Shaping an antibody Fv against a Sphingomonas DUF3077 protein

The target was a DUF3077 domain-containing protein from Sphingomonas, possibly just one domain of it. Its site was largely helical, mixing small alanines and glycines with larger hydrophobic and polar side chains.

Target sequence: MTNTRDRLSDADQAVTAVANCIASVALGFAEAGQIEAANKMMNLFEQLNNQLLPPGHYRNWLQSAVDAHRIGLKTSGLDDRQS

Starting Fv: VH: EVQLVQSGAEVKKPGSSVKVSCKASGYTSNNVVFHWVRQAPGQSLEWIGYINTKKGKSDYNQKFKNRATLTVDNPTNTAYMELSSLRSEDTAFYYCVNVRYLSFYWGQGTLVTVSS VL: DIQLTQSPSTLSASVGDRVTITCRASESVSIASSLLLTWFQQKPGKAPKLLMYAPLFFLSGVPSRFSGSGSGTEFTLTISSLQPDDFATYYCQQAHDNRWSFGQGTKVEVK

Computed backbone of the complex, before any changes:
């Protein structure tokens, strides 16, 4: 039985699915050693997210996929950042 | 596909040291962070520390920082964990874990037994 | 460092049961940090196996009966219909600033 407060709206489900899809593609590039491609994709996704959605919950939710990508690079030593 | 092969089981006396090796194969230049985790028989997983093989940077669980030393040999793609001043409570399976992006690759584990 | 507390410590269940395991963090974990909260499955004599990242679940090869939820300080792992292969010990893990901690584990055993 589903608790009504735990049910996601159709829009919430769609946004979650988009976030997971883009994160999965970035993971695929990273596993293939193609970090530059993953970064270019995520930078474009971030730009589009900011252009297409107003500030708010959904923009922040999709931004979390970009944040996870960058955290994943940093925690595994794959970013170009100075120490 | 990354595979981690660890050195064999060891039996040690209290007060001695152990050095466990972890050789990576299928490794690319993108596999630069290794963690070490142990698990006493029948008990929880316990984090020891990590090492960044590119920068040589490491960090440790406070519990181990005075006894554990993590090193790497980049030409052989081998990470090492050395634990000194061994005690009976250090008896555990010791695992190396390679973190690549958001993926975790575990070695097979090395049983270290500390007994008189 | 963030401390993780799992409940229950042991769970007896039958094939087909719905199983829920809870992991509670001592500090709030943001959505970005929630990708660093992971669930592992471990069978006797074997290394832990990664199951999922909460709240984002994007691992291929994990059966659809496994799901995760939660945010902030409380996270759950749910097995919707327990299968024989699912009897194991489950650990939550966090990796804030590349410093790891694990929950105590939850052993799911046959009733």
């Amino acid at each position: 039985m589903t608790n009504t407060r735990d049910r996601l709206s159709d829009a919430d489900q769609a946004v979650t699915a988009v976030a997971n899809c883009i994160a999965s593609v970035a993971l695929g590039f990273a596993e293939a050693g193609q970090i530059e491609a993953a970064n270019k994709m995520m930078n474009l996704f971030e730009q589009l997210n900011n252009q297409l959605l107003p500030p708010g919950h959904y923009r922040n939710w999709l931004q979390s996929a970009v944040d996870a990508h960058r955290i994943g690079l940093k925690t595994s030593g794959l970013d170009d950042r100075q120490s | 596909e990354v595979q981690l092969v660890q050195s064999g089981a060891e039996v040690k006396k209290p007060g001695s040291s152990v050095k466990v090796s972890c050789k990576a194969s299928g490794y690319t230049s993108n596999n630069v962070v290794f963690h070490w985790v142990r698990q006493a028989p029948g008990q929880s997983l316990e984090w020891i520390g990590y090492i960044n093989t590119k920068k040589g940077k490491s960090d440790y669980n406070q519990k181990f920082k005075n006894r554990a030393t993590l090193t790497v040999d980049n030409p052989t793609n081998t990470a090492y964990m050395e634990l000194s001043s061994l005690r009976s409570e250090d008896t555990a399976f010791y695992y190396c874990v390679n973190v690549r992006y958001l993926s975790f690759y575990w070695g097979q584990g090395t049983l270290v037994t500390v007994s008189s | 460092d963030i401390q993780l507390t799992q409940s229950p410590s042991t769970l007896s269940a039958s094939v087909g049961d719905r199983v829920t395991i809870t992991c509670r963090a001592s500090e709030s974990v943001s959505i970005a940090s929630s990708l660093l909260l992971t669930w592992f499955q471990q069978k006797p004599g074997k290394a832990p196996k990664l199951l999922m990242y909460a709240p984002l679940f994007f691992l291929s090869g994990v059966p659809s009966r496994f799901s995760g939820s939660g945010s902030g300080t409380e996270f759950t792992l749910t097995i919707s219909s327990l299968q024989p292969d699912d009897f194991a010990t489950y650990y939550c893990q966090q990796a804030h600033d590349n410093r790891w901690s694990f929950g105590q584990g939850t052993k799911v055993e046959v009733k």

All structures and binding effects here were computed rather than measured, and may be mistaken. Binder residues are marked HC (heavy chain) or LC (light chain), and unmarked residues are the target's. Numbering is sequential along each chain, not by an antibody scheme.

At the start, HC Tyr101 in CDR-H3 bridged two helical stretches of the target, with CDR-H1 and all three light-chain CDRs adding contacts. Each design was made from the incumbent, the best so far, and compared with it.

The first design was HC Val33→Ala + LC Phe58→Arg. The CDR-H1 valine had rested on Ser76, and the CDR-L2 phenylalanine on Leu27. The variant's predicted engagement with the target faded, and it was set aside. No reliable pose emerged, but both mutations plausibly gave up nonpolar packing.

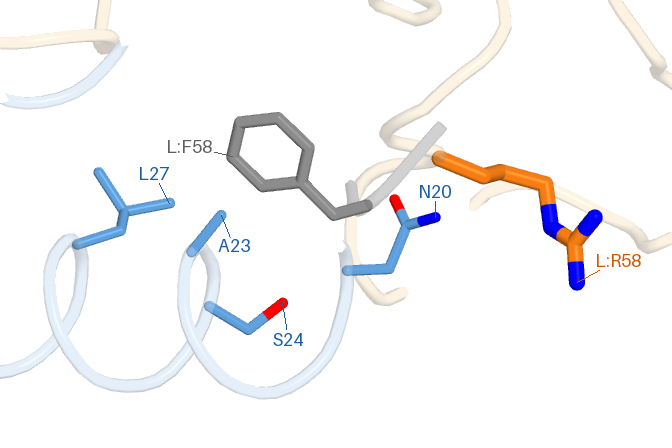
LC Phe58→Arg laid onto the earlier pose, with the old side chain gray, the new one orange, and target residues Asn20, Ala23, Ser24 and Leu27 blue. In every panel, a dashed line is a polar contact in that particular model; the text counts only contacts that most of the models share.

LC Leu56→Gly removed a CDR-L2 side chain that had no lasting target contact. With it in place, the binder was predicted to outperform the incumbent, and replaced it. The glycine backbone hydrogen-bonded to Asn20, and the pose shifted, bringing LC Phe57 onto Ala19 and Ala23 and LC Leu35 onto Ile71. Less bulk or a freer backbone may have let the loop settle against the helix.

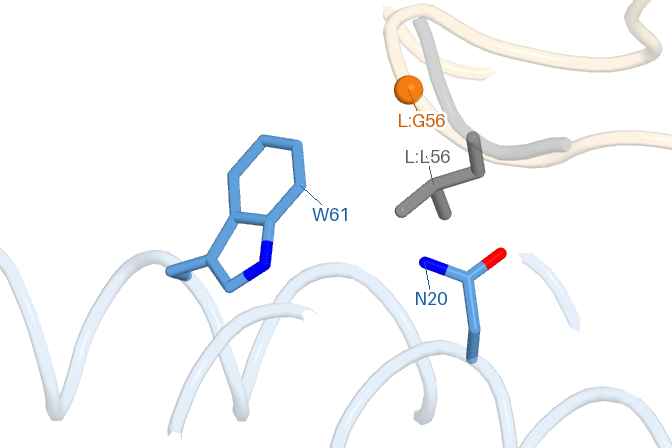
LC Leu56→Gly beside target Asn20 and Trp61.

HC Tyr101→Leu replaced a residue that lay against Ala26, Leu27, Ala30, His69 and Leu73, hydrogen-bonding to His69 and, through its backbone, to Ser76. Engineered into the incumbent, the mutation greatly loosened predicted binding and was dropped. The variant could not be placed with confidence. In these surroundings, leucine probably could not make up for tyrosine's reach and hydroxyl.

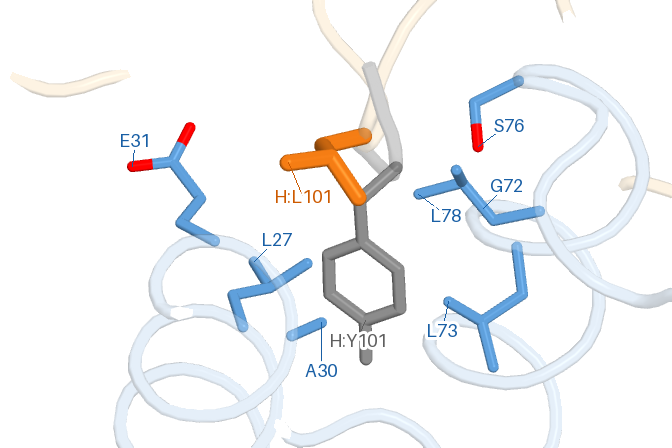
HC Tyr101→Leu among target Leu27, Ala30, Leu73 and Ser76.

In HC Lys54→His + LC Gly56→Asn, the CDR-H2 lysine had no regular partner, while the glycine held the backbone bond to Asn20. The pair made computed binding much weaker and left no dependable pose. Restoring a side chain at LC position 56 may have disturbed the loop's fit, though the histidine could also have contributed.

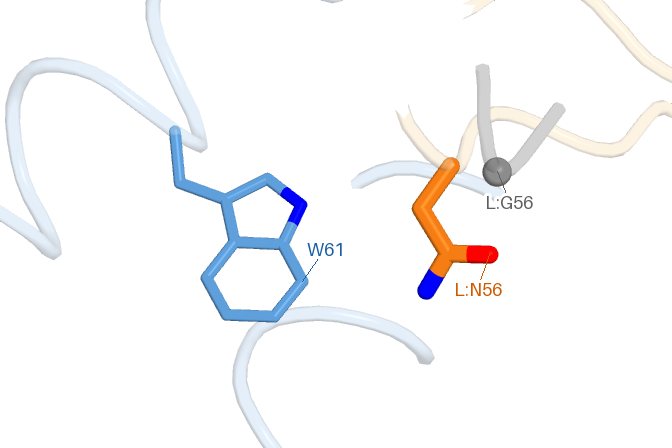
LC Gly56→Asn near target Trp61.

Next came HC Tyr101→Ser + LC Leu35→Trp + LC Asn98→Leu. Besides the bridging tyrosine, this changed a CDR-L1 leucine touching Ser64, Asp67 and Ile71, and a CDR-L3 asparagine hydrogen-bonded to the Thr75 backbone. In predicted binding, the variant was severely impaired. Its placement was uncertain, and with three contact points altered together, none could be singled out.

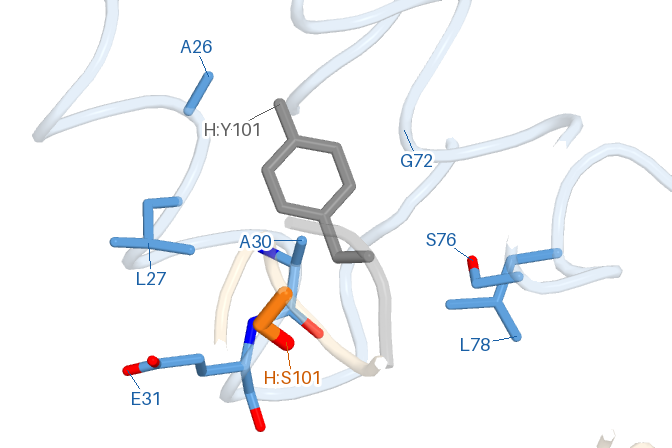
HC Tyr101→Ser overlaid on the earlier pose, with target Ala26, Leu27, Ala30 and Ser76.

HC Tyr101→Phe + HC Ser103→Trp + LC Leu59→Val removed the hydroxyl that bonded to His69. The CDR-H3 serine had only grazed Leu27 and Glu31, and the CDR-L2 leucine had brushed Leu27. Modelled engagement fell sharply, with no convincing pose. The lost hydrogen bond or crowding by tryptophan could have been responsible.

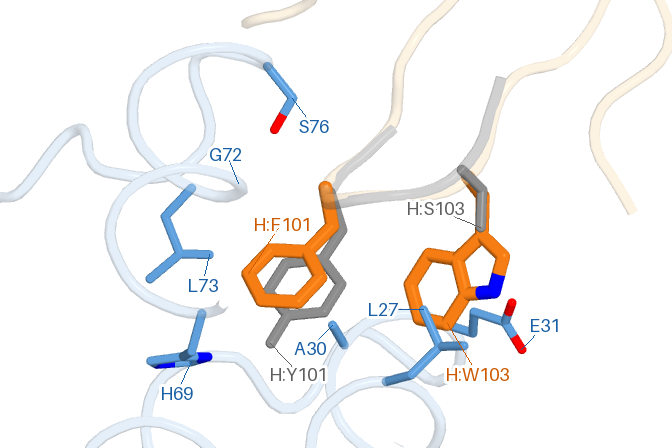
HC Tyr101→Phe + HC Ser103→Trp overlaid on the earlier pose, with target Leu27, Glu31 and His69.

LC Ala32→Val enlarged a CDR-L1 residue that just reached Ile71. With valine in place, the binder was expected to underperform the incumbent. New contacts could not be assigned, but a branched side chain may have lacked room.

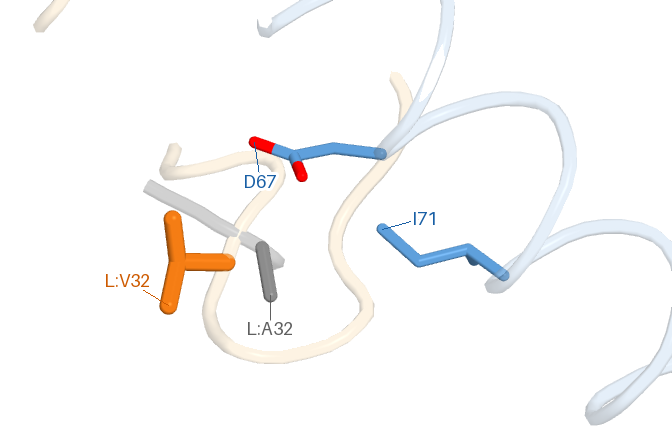
LC Ala32→Val beside target Asp67 and Ile71.

HC Val33→Leu + HC Tyr101→Phe + LC Leu35→Phe altered the valine on Ser76, the tyrosine bonded to His69, and the leucine along Ser64, Asp67 and Ile71. Built into the incumbent, these mutations loosened predicted binding and gave no clear pose. All the replacements were hydrophobic, suggesting that nonpolar character alone was insufficient.

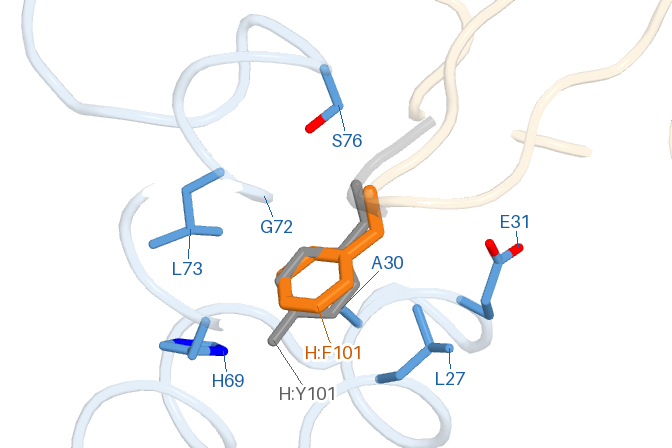
HC Tyr101→Phe among target Leu27, Ala30, His69 and Leu73.

LC Ala32→Phe put an aromatic ring where alanine had skimmed Ile71. It made computed binding weaker, and the geometry stayed unresolved. Together with the valine result, this suggested little space for a larger hydrophobic group.

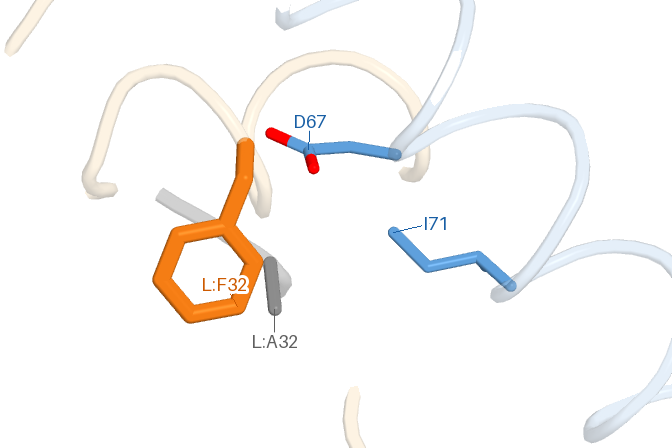
LC Ala32→Phe beside target Asp67 and Ile71.

In CDR-H3, HC Leu102→Phe + HC Ser103→Ala changed a leucine lying over Gly72 and the serine at the fringe of Leu27 and Glu31. Binding-wise, the variant was predicted to be greatly impaired, and the LC Leu56→Gly design remained the incumbent. Without a trustworthy pose, an awkward ring and a missing hydroxyl were both possible explanations.

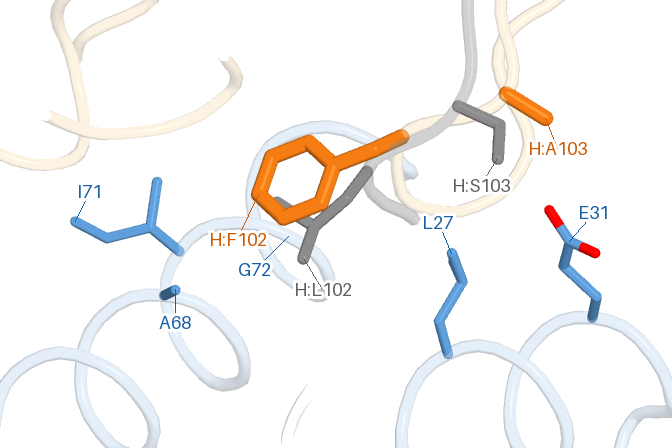
HC Leu102→Phe + HC Ser103→Ala with target Leu27, Glu31, Ala68 and Gly72.

The next design was HC Arg100→Leu + HC Tyr101→Leu + LC Ser34→Ala. The CDR-H3 arginine had leaned on Glu31 and hydrogen-bonded to its backbone, the tyrosine still bridged the helices, and the CDR-L1 serine had no stable contact. Predicted engagement intensified greatly, and this became the incumbent.

In a shifted pose, HC Leu100 met Ala30 and Glu31. HC Leu101 nestled among Leu27, Ala30, Ile35, His69, Gly72 and Leu73, with backbone hydrogen bonds to Thr75 and Ser76. HC Tyr27 gained Ala32 and HC Ser103 settled on Leu27, while LC Leu35 left Ser64 and LC Phe57 left Ala23. HC Tyr101→Leu alone had fared far worse in the same incumbent, so its companions mattered. Since LC Ala34 still lacked a steady partner, the likelier inference was that the adjacent leucines reseated the loop together, although no design isolated that pair.

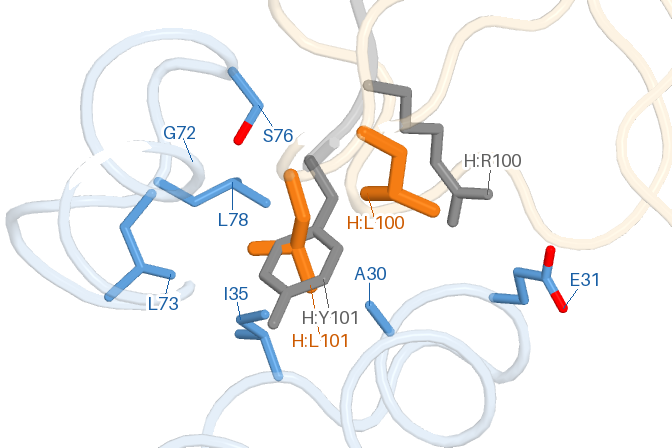
HC Arg100→Leu + HC Tyr101→Leu among target Ala30, Glu31, Ile35, Leu73 and Ser76.

HC Val99→Ile + HC Leu101→Met + HC Leu102→Phe changed the CDR-H3 valine on Ser76, the leucine between the helices, and its neighbour on Ala68 and Gly72. So modified, the binder was predicted to underperform the incumbent. HC Ile99 touched Thr75 instead, HC Met101 lacked the Ile35 contact and the Thr75 bond, and HC Phe102 added Leu27. HC Ser103 traded Leu27 for a hydrogen bond to Glu31 and LC Phe57 regained Ala23, but CDR-H1 lost its hold on Ala32 and Gly77. The longer or bulkier side chains may have unsettled the heavy chain's fit.

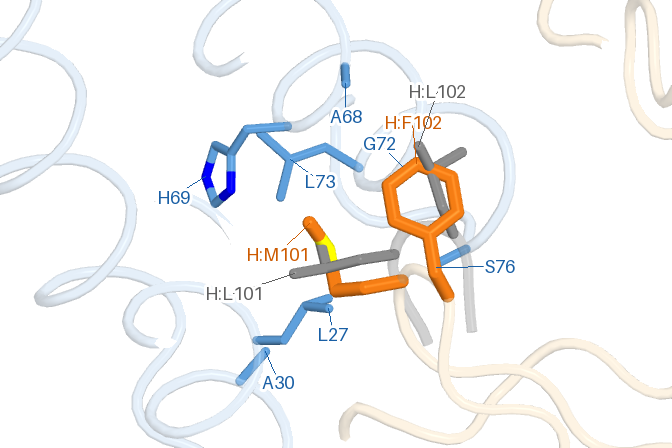
HC Leu101→Met + HC Leu102→Phe with target Leu27, Ala68, His69 and Gly72.

In HC Asn30→Thr + LC Ser33→Tyr, the CDR-H1 asparagine had contacted Ile35 and Leu78, while the CDR-L1 serine had no consistent partner. Introduced into the incumbent, the pair tightened predicted binding and was carried forward. HC Thr30 and HC Tyr27 now both lay against Gly33, whereas LC Tyr33 found no lasting contact. A closer CDR-H1 fit over that glycine was a plausible cause, but neither mutation was tested alone.

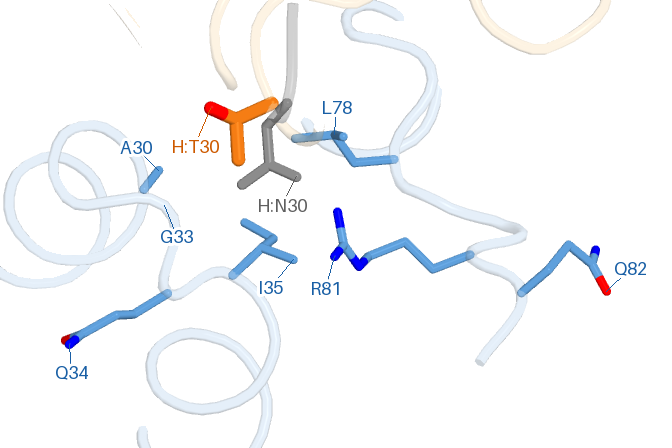
HC Asn30→Thr near target Gly33, Ile35 and Leu78.

HC Val99→Ile + LC Leu59→Gln replaced the valine on Ser76 and a CDR-L2 leucine by then without steady contact. The pair made modelled binding much weaker, with no credible pose. Each position had now been changed in two losing designs, always in company, so the cause remained unclear.

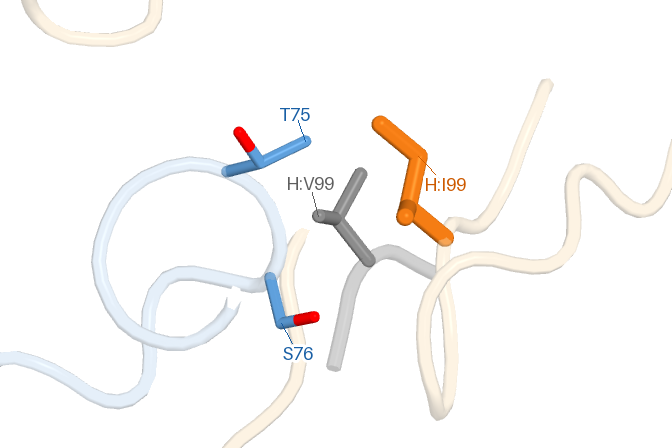
HC Val99→Ile beside target Thr75 and Ser76.

Within CDR-L1, LC Ile31→Tyr + LC Leu35→Asp changed an isoleucine with no settled contact and the leucine against Asp67 and Ile71. In predicted binding, the variant was impaired, and it was discarded. LC Tyr31 reached Ile71 and LC Tyr33 picked up Asn60, Gln63 and Ser64, but LC Asp35 kept neither of the leucine's contacts. Lost packing and a negative charge near Asp67 probably outweighed the gains.

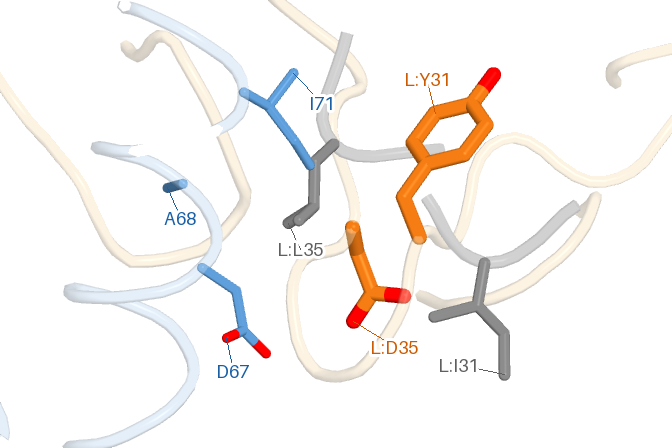
LC Ile31→Tyr + LC Leu35→Asp with target Asp67, Ala68 and Ile71.

The best design overall therefore carried HC Asn30→Thr + HC Arg100→Leu + HC Tyr101→Leu + LC Ser33→Tyr + LC Ser34→Ala + LC Leu56→Gly. It was predicted to bind far better than the start, with a confidently modelled interface.

Final Fv: VH: EVQLVQSGAEVKKPGSSVKVSCKASGYTSTNVVFHWVRQAPGQSLEWIGYINTKKGKSDYNQKFKNRATLTVDNPTNTAYMELSSLRSEDTAFYYCVNVLLLSFYWGQGTLVTVSS VL: DIQLTQSPSTLSASVGDRVTITCRASESVSIAYALLLTWFQQKPGKAPKLLMYAPGFFLSGVPSRFSGSGSGTEFTLTISSLQPDDFATYYCQQAHDNRWSFGQGTKVEVK

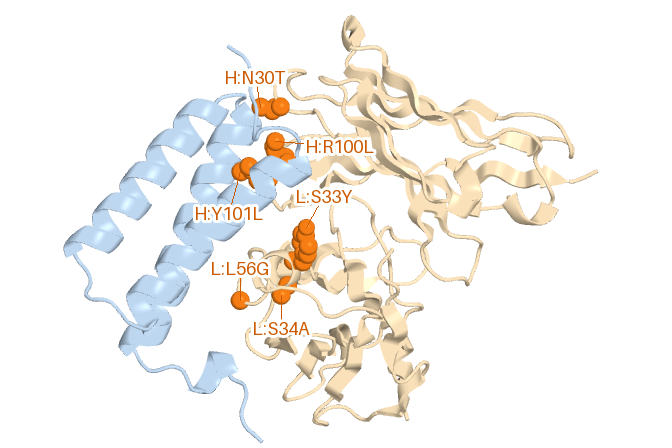
The final complex, with the target pale blue, the binder pale orange, and side chains that differ from the start as orange spheres.

For this target, the predictions favored an aliphatic CDR-H3 core. HC Leu100, HC Leu101 and HC Leu102 covered the surface around Leu27, Ala30, Gly72 and Leu73, flanked by the smaller HC Val99 and HC Ser103. Around them, HC Tyr27 and HC Thr30 met Gly33, the CDR-H1 valines met Ser76 and Gly77, LC Leu35 and LC Leu36 covered Ile71, and aromatic LC Phe57 lay on Ala19, Ser64 and Ala65. Hydrogen bonds linked the HC Leu101 backbone to Thr75 and Ser76, HC Tyr105 to Glu31, LC Asn98 to Thr75, and the light-chain backbone to Arg5 and Asn20.

The predictions also favored glycine at LC position 56. They disfavored larger hydrophobic residues at LC position 32, and leucine at HC position 101 without its accompanying mutations. Less certainly, since the evidence came from combinations, they argued against extra bulk in CDR-H3 and against charge at LC positions 35 and 58.